The target is a bacterial iron-only hydrogenase system regulator.

Target sequence: MNRRIGVIGIVIEEPRLVSEKVNAIISQHGDIVLGRMGIPRPEYQVGVVSLIIEGTTDEIGSLTGRLGNIPGVTVKSALTTKTLQKEQDHD

Starting minibinder: MEVEIKSIELIVDNPEAKIYKITLTDGTIAIIGFFKNGMVLEQITNPKVRKRFEKIFDELYTAMDIGDREKMKELIKRLEKILEELRQ

Co-folded model of the target and the binder:
């Protein structure tokens, strides 16, 4: 199974309503999460999440699809367009 | 396949940040950082290590998303206690 790597940005506009569900979905995909950063912005009542991910197209699609189906949750990604390949020796 | 924590180092400890470096017996590295502005940084790729902290991070991230700063402080203290116990 070929893998892609990249970032996923998540904005949660009603965190008191949906953040537990959002975080549970991320945890269910924890095997593809290489890193996570979050910064609290309580003055705006908004959750902001940045993920560094590596996984198959199907795994990433499951994560982004499930998150994107939640009302008030916006998901954007920037991923490699090709599967990761090991660097070759040719010098 | 029993990957264990080999060492934990507090590689940054100042008023702006505390950053822990976790080295596993298979040589992999995990990073957990807590910052003065409330930022939390997590880089844990080993699934057993990630599972060990999963519940407390879920609570921490939810508290962060809703802006509950007092809950965040409590959860960060719990995380720090766990990390200090594991440094033994």
């Amino acid at each position: 199974m070929n893998r892609r790597i990249g970032v996923i940005g998540i904005v949660i506009e009603e965190p008191r309503l949906v953040s537990e569900k959002v975080n549970a979905i991320i945890s269910q995909h924890g095997d593809i999460v290489l890193g996570r950063m979050g910064i609290p912005r309580p003055e705006y009542q908004v959750g902001v999440v940045s993920l560094i991910i590596e996984g198959t197209t199907d795994e990433i699609g499951s994560l982004t699809g499930r998150l994107g189906n939640i009302p008030g949750v916006t998901v954007k990604s920037a991923l490699t367009t090709k599967t990761l390949q090991k660097e070759q020796d040719h010098d | 396949m029993e990957v264990e924590i080999k060492s934990i180092e507090l590689i940054v400890d100042n008023p702006e940040a505390k950053i822990y470096k976790i080295t596993l017996t298979d040589g992999t590295i995990a990073i957990i950082g807590f910052f003065k502005n409330g930022m939390v940084l997590e880089q844990i790729t080993n699934p057993k290590v990630r599972k060990r902290f999963e519940k407390i991070f879920d609570e921490l991230y939810t508290a962060m998303d809703i802006g509950d700063r007092e809950k965040m402080k409590e959860l960060i203290k719990r995380l720090e206690k766990i990390l200090e116990e594991l440094r033994q």

All structures and binding changes described here are computed predictions, not measurements.

## Mutant 1

In p.Gln43Glu/p.Arg50Tyr/p.Ile66Leu, the binder gives up Arg50, which pairs with target Asp31 and hydrogen-bonds to Gly30, and Ile66, which rests on target Pro15 and Arg16. Binding is predicted to deteriorate. No reliable complex emerges, so the missing charge pair is only a possible cause.

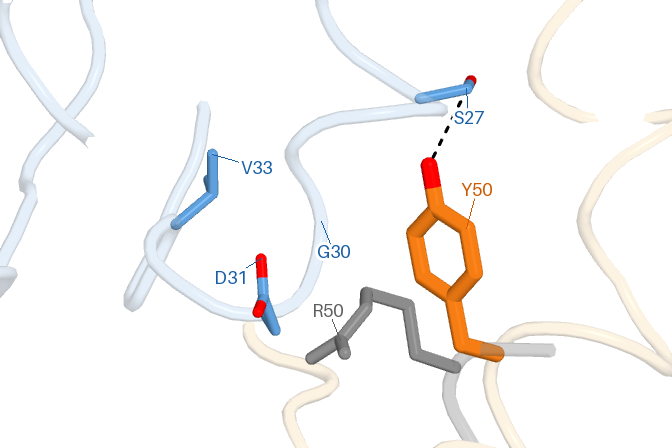
The p.Arg50Tyr site near target Gly30 and Asp31, with the old side chain gray, the new orange and target residues blue. Throughout, dashed lines are the polar contacts of just the one model drawn; the text follows the consensus of the predictions, so the two can differ.

## Mutant 2

The edits p.Asn37Glu/p.Met39Glu/p.Glu54Lys replace a peripheral loop residue, a strand methionine against target Met37 and Ile39, and a helix glutamate against target Ser27. The prediction is a worse binder. Binder Lys54 hydrogen-bonds to that serine, but Glu39 makes little contact, suggesting that a carboxylate suits the hydrophobic patch poorly.

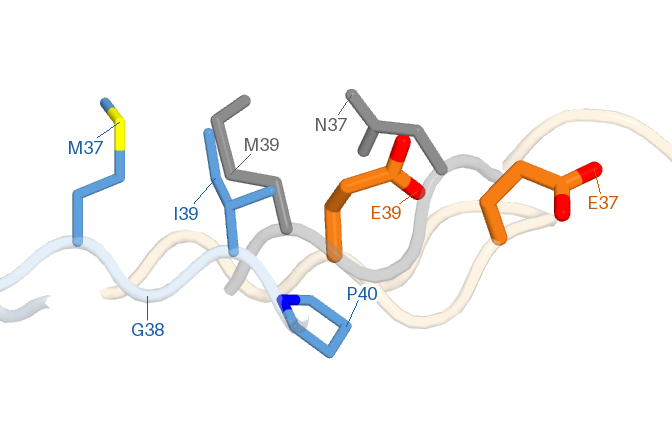
The edits p.Asn37Glu/p.Met39Glu beside target Met37, Ile39 and Pro40.

## Mutant 3

With p.Arg50Lys/p.Met64Arg, the binder changes its partner for target Asp31 and the helix methionine covering target Gly38 to Pro40. Against the parent sequence, this is predicted to leave a poorer binder. Its placement is uncertain, although a charge may be unwelcome on that nonpolar stretch.

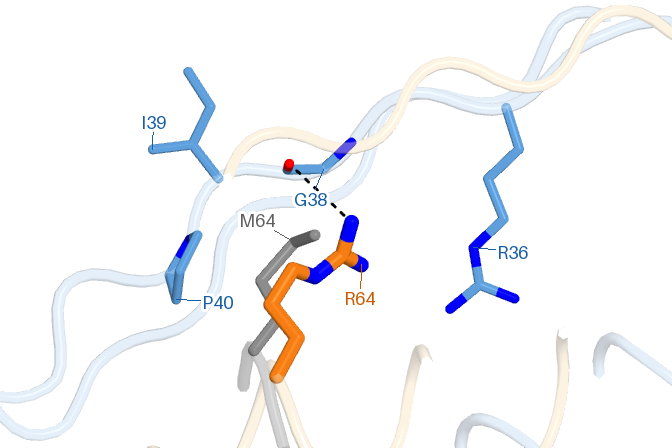
The p.Met64Arg site near target Gly38, Ile39 and Pro40.

## Mutant 4

The pair p.Glu42Tyr/p.Glu54Asp alters a strand residue backbone-bonded to target Arg36 and shortens the side chain touching target Ser27. Modelled binding is about on par with the parent sequence, which is retained. Binder Tyr42 keeps the bond and lies against target Val33, Gly35 and Arg36, while binder Asp54 scarcely reaches the serine. Gain and loss may cancel.

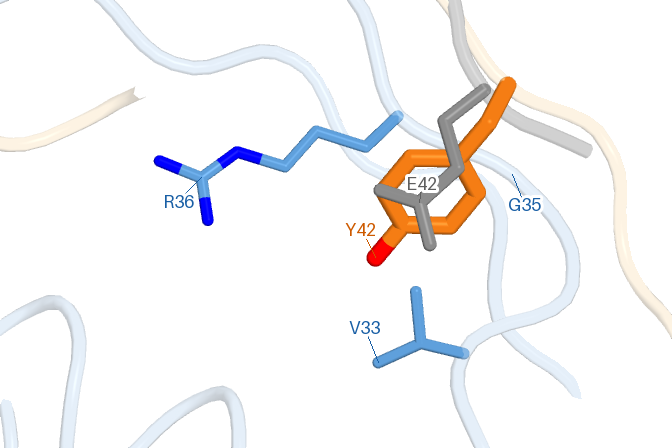
The edit p.Glu42Tyr beside target Val33, Gly35 and Arg36.

## Mutant 5

In p.Gln43Asn/p.Asp58Asn, the old loop glutamine grazes target Leu34 and Gly35, and the old helix aspartate hydrogen-bonds to target Ser27. Predicted engagement of the target intensifies, and this becomes the parent sequence. Both asparagines preserve these contacts, while binder Glu54 now hydrogen-bonds to the serine and binder Thr62 meets target Ser19 and Glu20. The helix may be better seated.

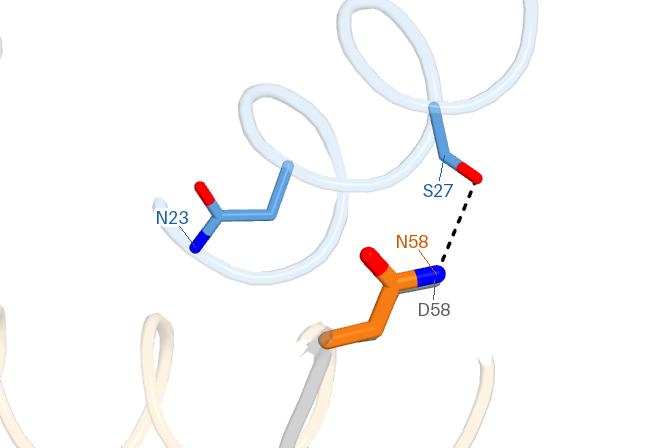
The edit p.Asp58Asn beside target Asn23 and Ser27.

## Mutant 6

The edits p.Val40Gln/p.Thr62His/p.Met64Phe enlarge binder Val40, backbone-paired with target Gly38; binder Thr62, hydrogen-bonded to target Asn23; and binder Met64, over target Gly38 to Pro40. Computed binding deteriorates sharply. Crowding is plausible, but there is no dependable bound structure to show it.

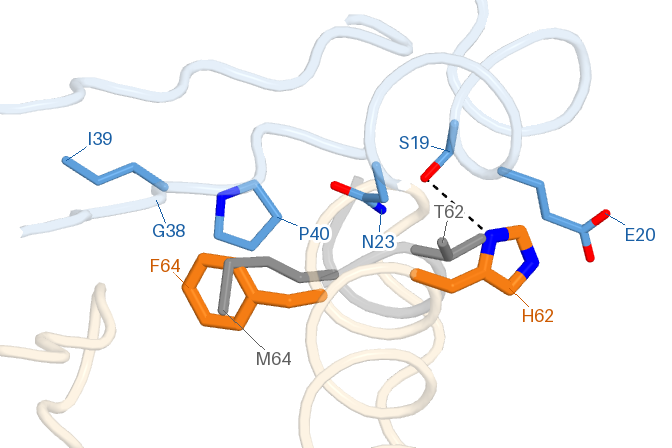
The p.Thr62His/p.Met64Phe sites near target Ser19, Asn23 and Ile39.

## Mutant 7

With p.Glu42Gln/p.Met64His/p.Ile66Tyr, the binder changes residues touching target Arg36, Gly38 to Pro40, and Pro15 and Arg16, respectively. The result is expected to be a worse binder. Those contacts survive, and binder His64 adds a hydrogen bond to the target Gly38 backbone. However, binder Thr62, Asp65 and Met72 lose some packing, perhaps displaced by the new rings.

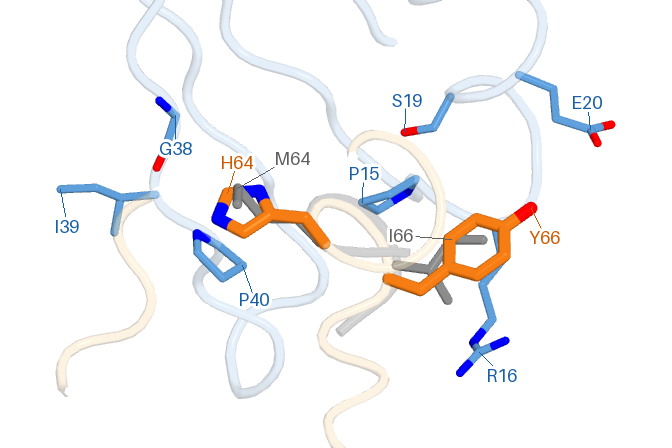
The edits p.Met64His/p.Ile66Tyr beside target Pro15, Arg16 and Gly38.

## Mutant 8

The set p.Glu42Asp/p.Pro47Lys/p.Met64Ser replaces the backbone partner of target Arg36, a helix proline skimming target Asp31, and the methionine over target Gly38 to Pro40. Against the parent sequence, it is predicted to give a far better binder, and all three edits are carried forward.

Binder Asp42 keeps the backbone bond, Lys47 leans on target Asp31, and binder Ser64 makes little contact. Binder Tyr61 gains a hydrogen bond to the target Arg36 backbone. A small residue at 64 may let the helix settle, consistent with the arginine, phenylalanine and histidine mutants, though no edit is isolated.

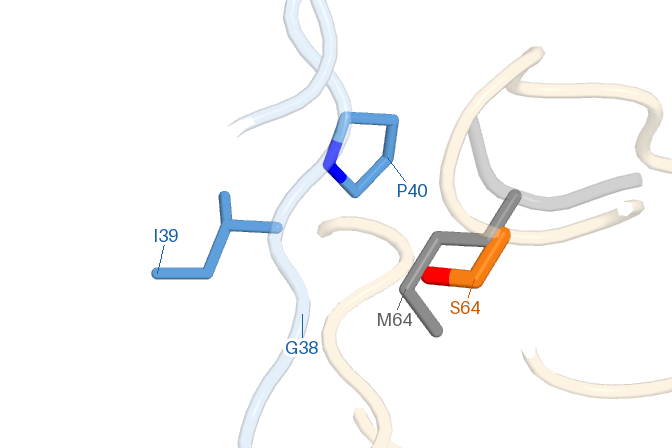
The edit p.Met64Ser beside target Gly38, Ile39 and Pro40.

## Mutant 9

In p.Tyr20Phe/p.Asp42Leu/p.Thr45Asn, the old tyrosine has no lasting target contact, the aspartate backbone pairs with target Arg36, and the loop threonine touches target Leu34. Modelled binding is looser than for the parent sequence. Binder Leu42 keeps the pairing, but Asn45 leaves target Leu34 and binder Tyr61 loses its hydrogen bond. New salt bridges elsewhere apparently fail to compensate.

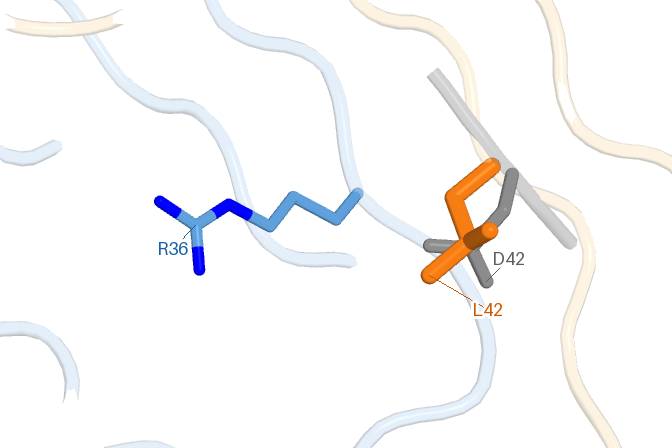
The edit p.Asp42Leu beside target Arg36.

## Mutant 10

The edits p.Leu10Lys/p.Ala30Ser/p.Thr45Asp affect two strand residues without persistent target contacts and the threonine against target Leu34. Predicted engagement strengthens, making this the parent sequence. Only Asp45 among the new residues touches the target, still at Leu34. Binder Arg50 regains its bonds to target Gly30 and Asp31, and binder Asp65 forms a salt bridge with target Arg36, so the benefit may be indirect.

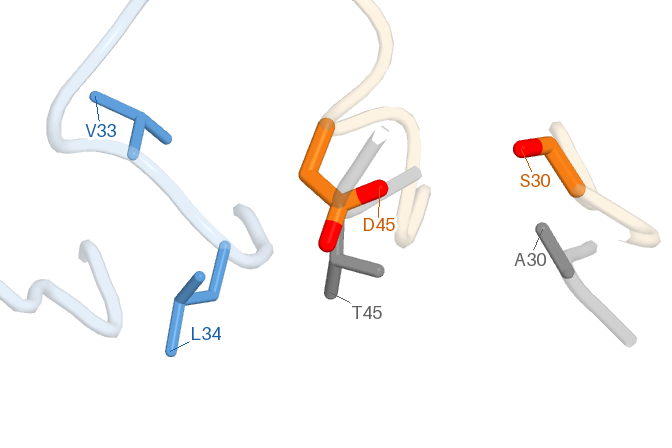
The edits p.Ala30Ser/p.Thr45Asp, with target Val33 and Leu34.

## Mutant 11

The pair p.Asn43Phe/p.Asp65Tyr replaces a marginal loop contact and the helix aspartate that touches target Ile12, hydrogen-bonds to Ser19 and Asn23, and pairs with Arg36. Binding is predicted to deteriorate greatly. Binder Phe43 stays marginal, while Tyr65 lies against target Ile12, Ser19, Gly38 and Val49. Aromatic packing seems a poor substitute for the lost polar network.

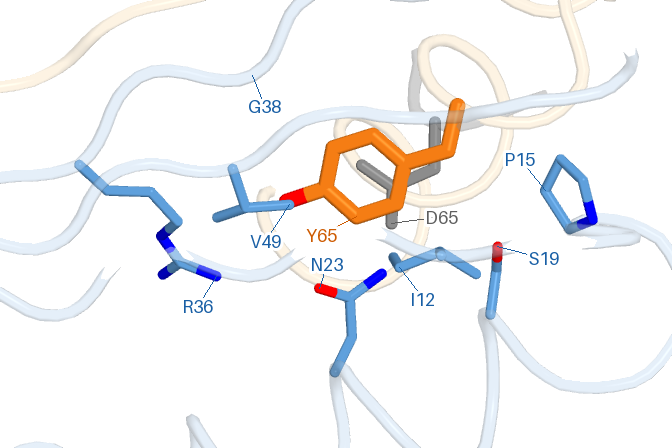
The edit p.Asp65Tyr among target Ile12, Ser19, Asn23 and Arg36.

## Mutant 12

With p.Asp42Glu/p.Ile66Ala, the binder lengthens the residue paired with target Arg36 and trims the one on target Pro15 and Arg16. The prediction is a much worse binder. Both positions keep their partners, but binder Asp45 and Arg50 release target Leu34 and Gly30, respectively. Alanine probably buries less surface, though either edit could be responsible.

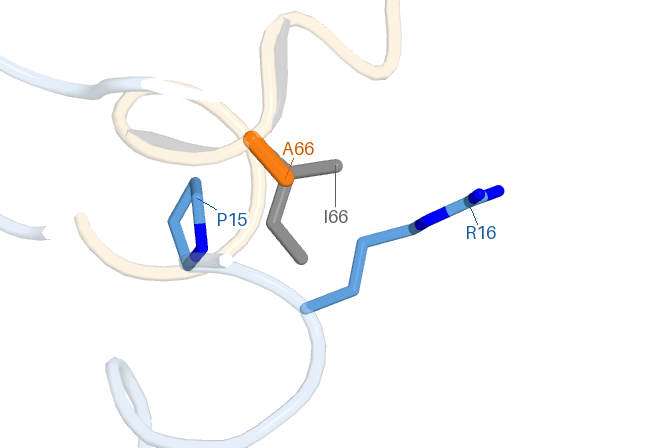
The edit p.Ile66Ala beside target Pro15 and Arg16.

## Mutant 13

The edits p.Ile66Leu/p.Gly67Arg change that same isoleucine and the adjoining loop glycine, which brushes target Pro40 and Pro42. Against the parent sequence, a far poorer binder is predicted. Binder Leu66 retains its contacts, and Arg67 hydrogen-bonds to the target Pro40 backbone but approaches target Arg41. Charge repulsion or lost glycine flexibility may outweigh the new bond.

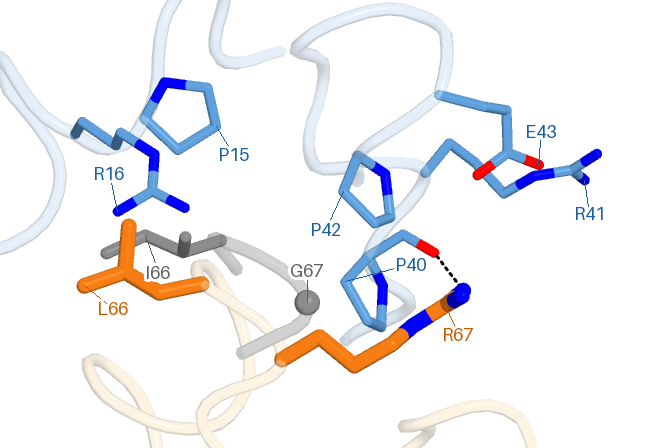
The edits p.Ile66Leu/p.Gly67Arg beside target Pro15, Arg16, Pro40 and Arg41.

## Mutant 14

In p.Asn37Gln/p.Arg50Glu, the old asparagine only skims target Pro40, whereas the arginine holds target Gly30 and Asp31. Modelled binding is looser than for the parent sequence. Binder Gln37 remains peripheral and Glu50 has no stable partner, probably because the target aspartate repels it.

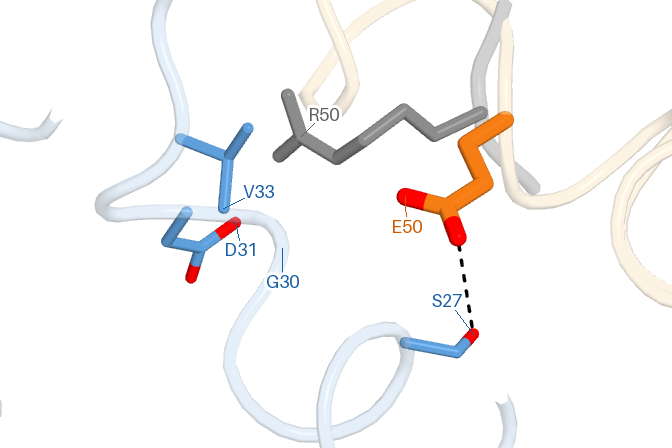
The edit p.Arg50Glu near target Gly30 and Asp31.

## Mutant 15

The set p.Asp42Leu/p.Lys47Gly/p.Thr62Glu replaces the backbone partner of target Arg36, a lysine near target Asp31, and the threonine at target Ser19 and Asn23. Predicted engagement wanes markedly. The backbone bond persists, but binder Gly47 has no lasting contact, and Glu62 meets target Glu20 and Asn23 without the threonine's hydrogen bond. That loss, neighbouring acids and a glycine-weakened helix could each contribute.

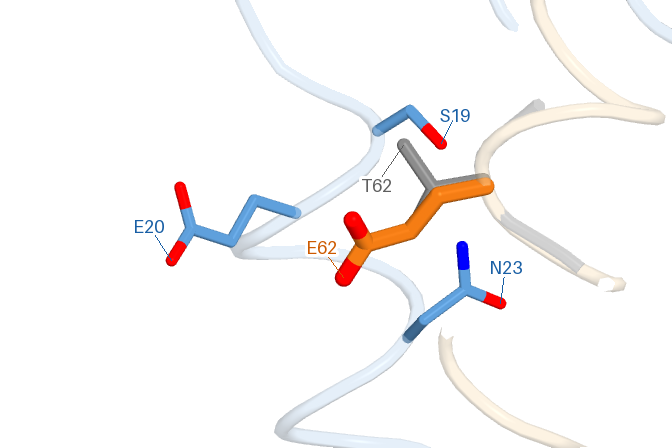
The edit p.Thr62Glu beside target Ser19, Glu20 and Asn23.

## Mutant 16

The edits p.Thr62His/p.Asp65Tyr/p.Asp68Glu change the hydrogen-bond partners of target Asn23 and a loop aspartate just reaching target Arg16. Computed binding deteriorates steeply. Binder His62 hydrogen-bonds to target Ser19 and binder Glu68 forms a salt bridge with target Arg16, yet binder Tyr65 again offers only packing. As in mutant 11, the lost polar network is a likely cause.

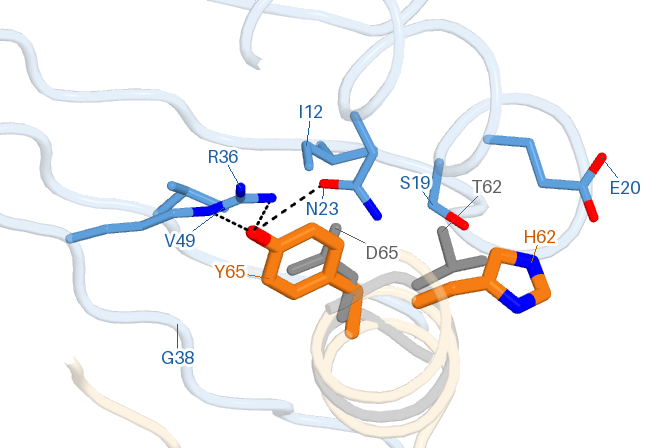
The edits p.Thr62His/p.Asp65Tyr among target Ile12, Ser19, Asn23 and Arg36.

## What the target asks of a binder

The best design is mutant 10, which also carries the edits of mutants 5 and 8. Its interface is confidently modelled, and it is predicted to bind far better than the starting design.

Final sequence: MEVEIKSIEKIVDNPEAKIYKITLTDGTISIIGFFKNGMVLDNIDNKKVRKRFEKIFNELYTASDIGDREKMKELIKRLEKILEELRQ

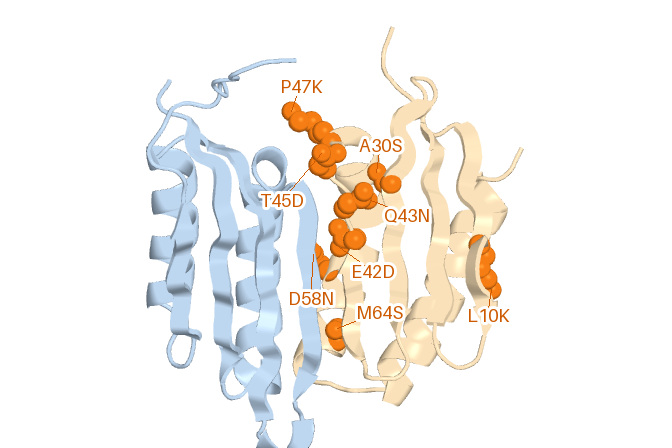
The final complex, with the target pale blue, the binder pale orange and side chains that differ from the start as orange spheres.

The predictions favor a binder strand that pairs through the backbones of positions 40 and 42 with target Gly38 and Arg36, while hydrophobic binder Met39 and Leu41 cover the patch around target Met37. In the following loop, binder Asp45 rests on target Leu34.

Along the binder helix, they favor matched polar side chains: Arg50 for target Gly30 and Asp31, Glu54 for target Ser27, Thr62 for target Asn23, and Asp65 for target Ser19, Asn23 and Arg36. Binder Tyr61 and Ile66 supply packing, the former on target Arg36 and the latter on target Pro15 and Arg16. Short side chains at binder positions 42 and 64 accompany the largest gain.

Because the edits always come in groups, individual preferences remain inferences. On that basis, the predictions disfavor acids at binder positions 39, 50 and 62, bulky residues at 62 and 64, replacement of Ile66, arginine at 67, and trading the polar bonds of Asp65 for aromatic packing.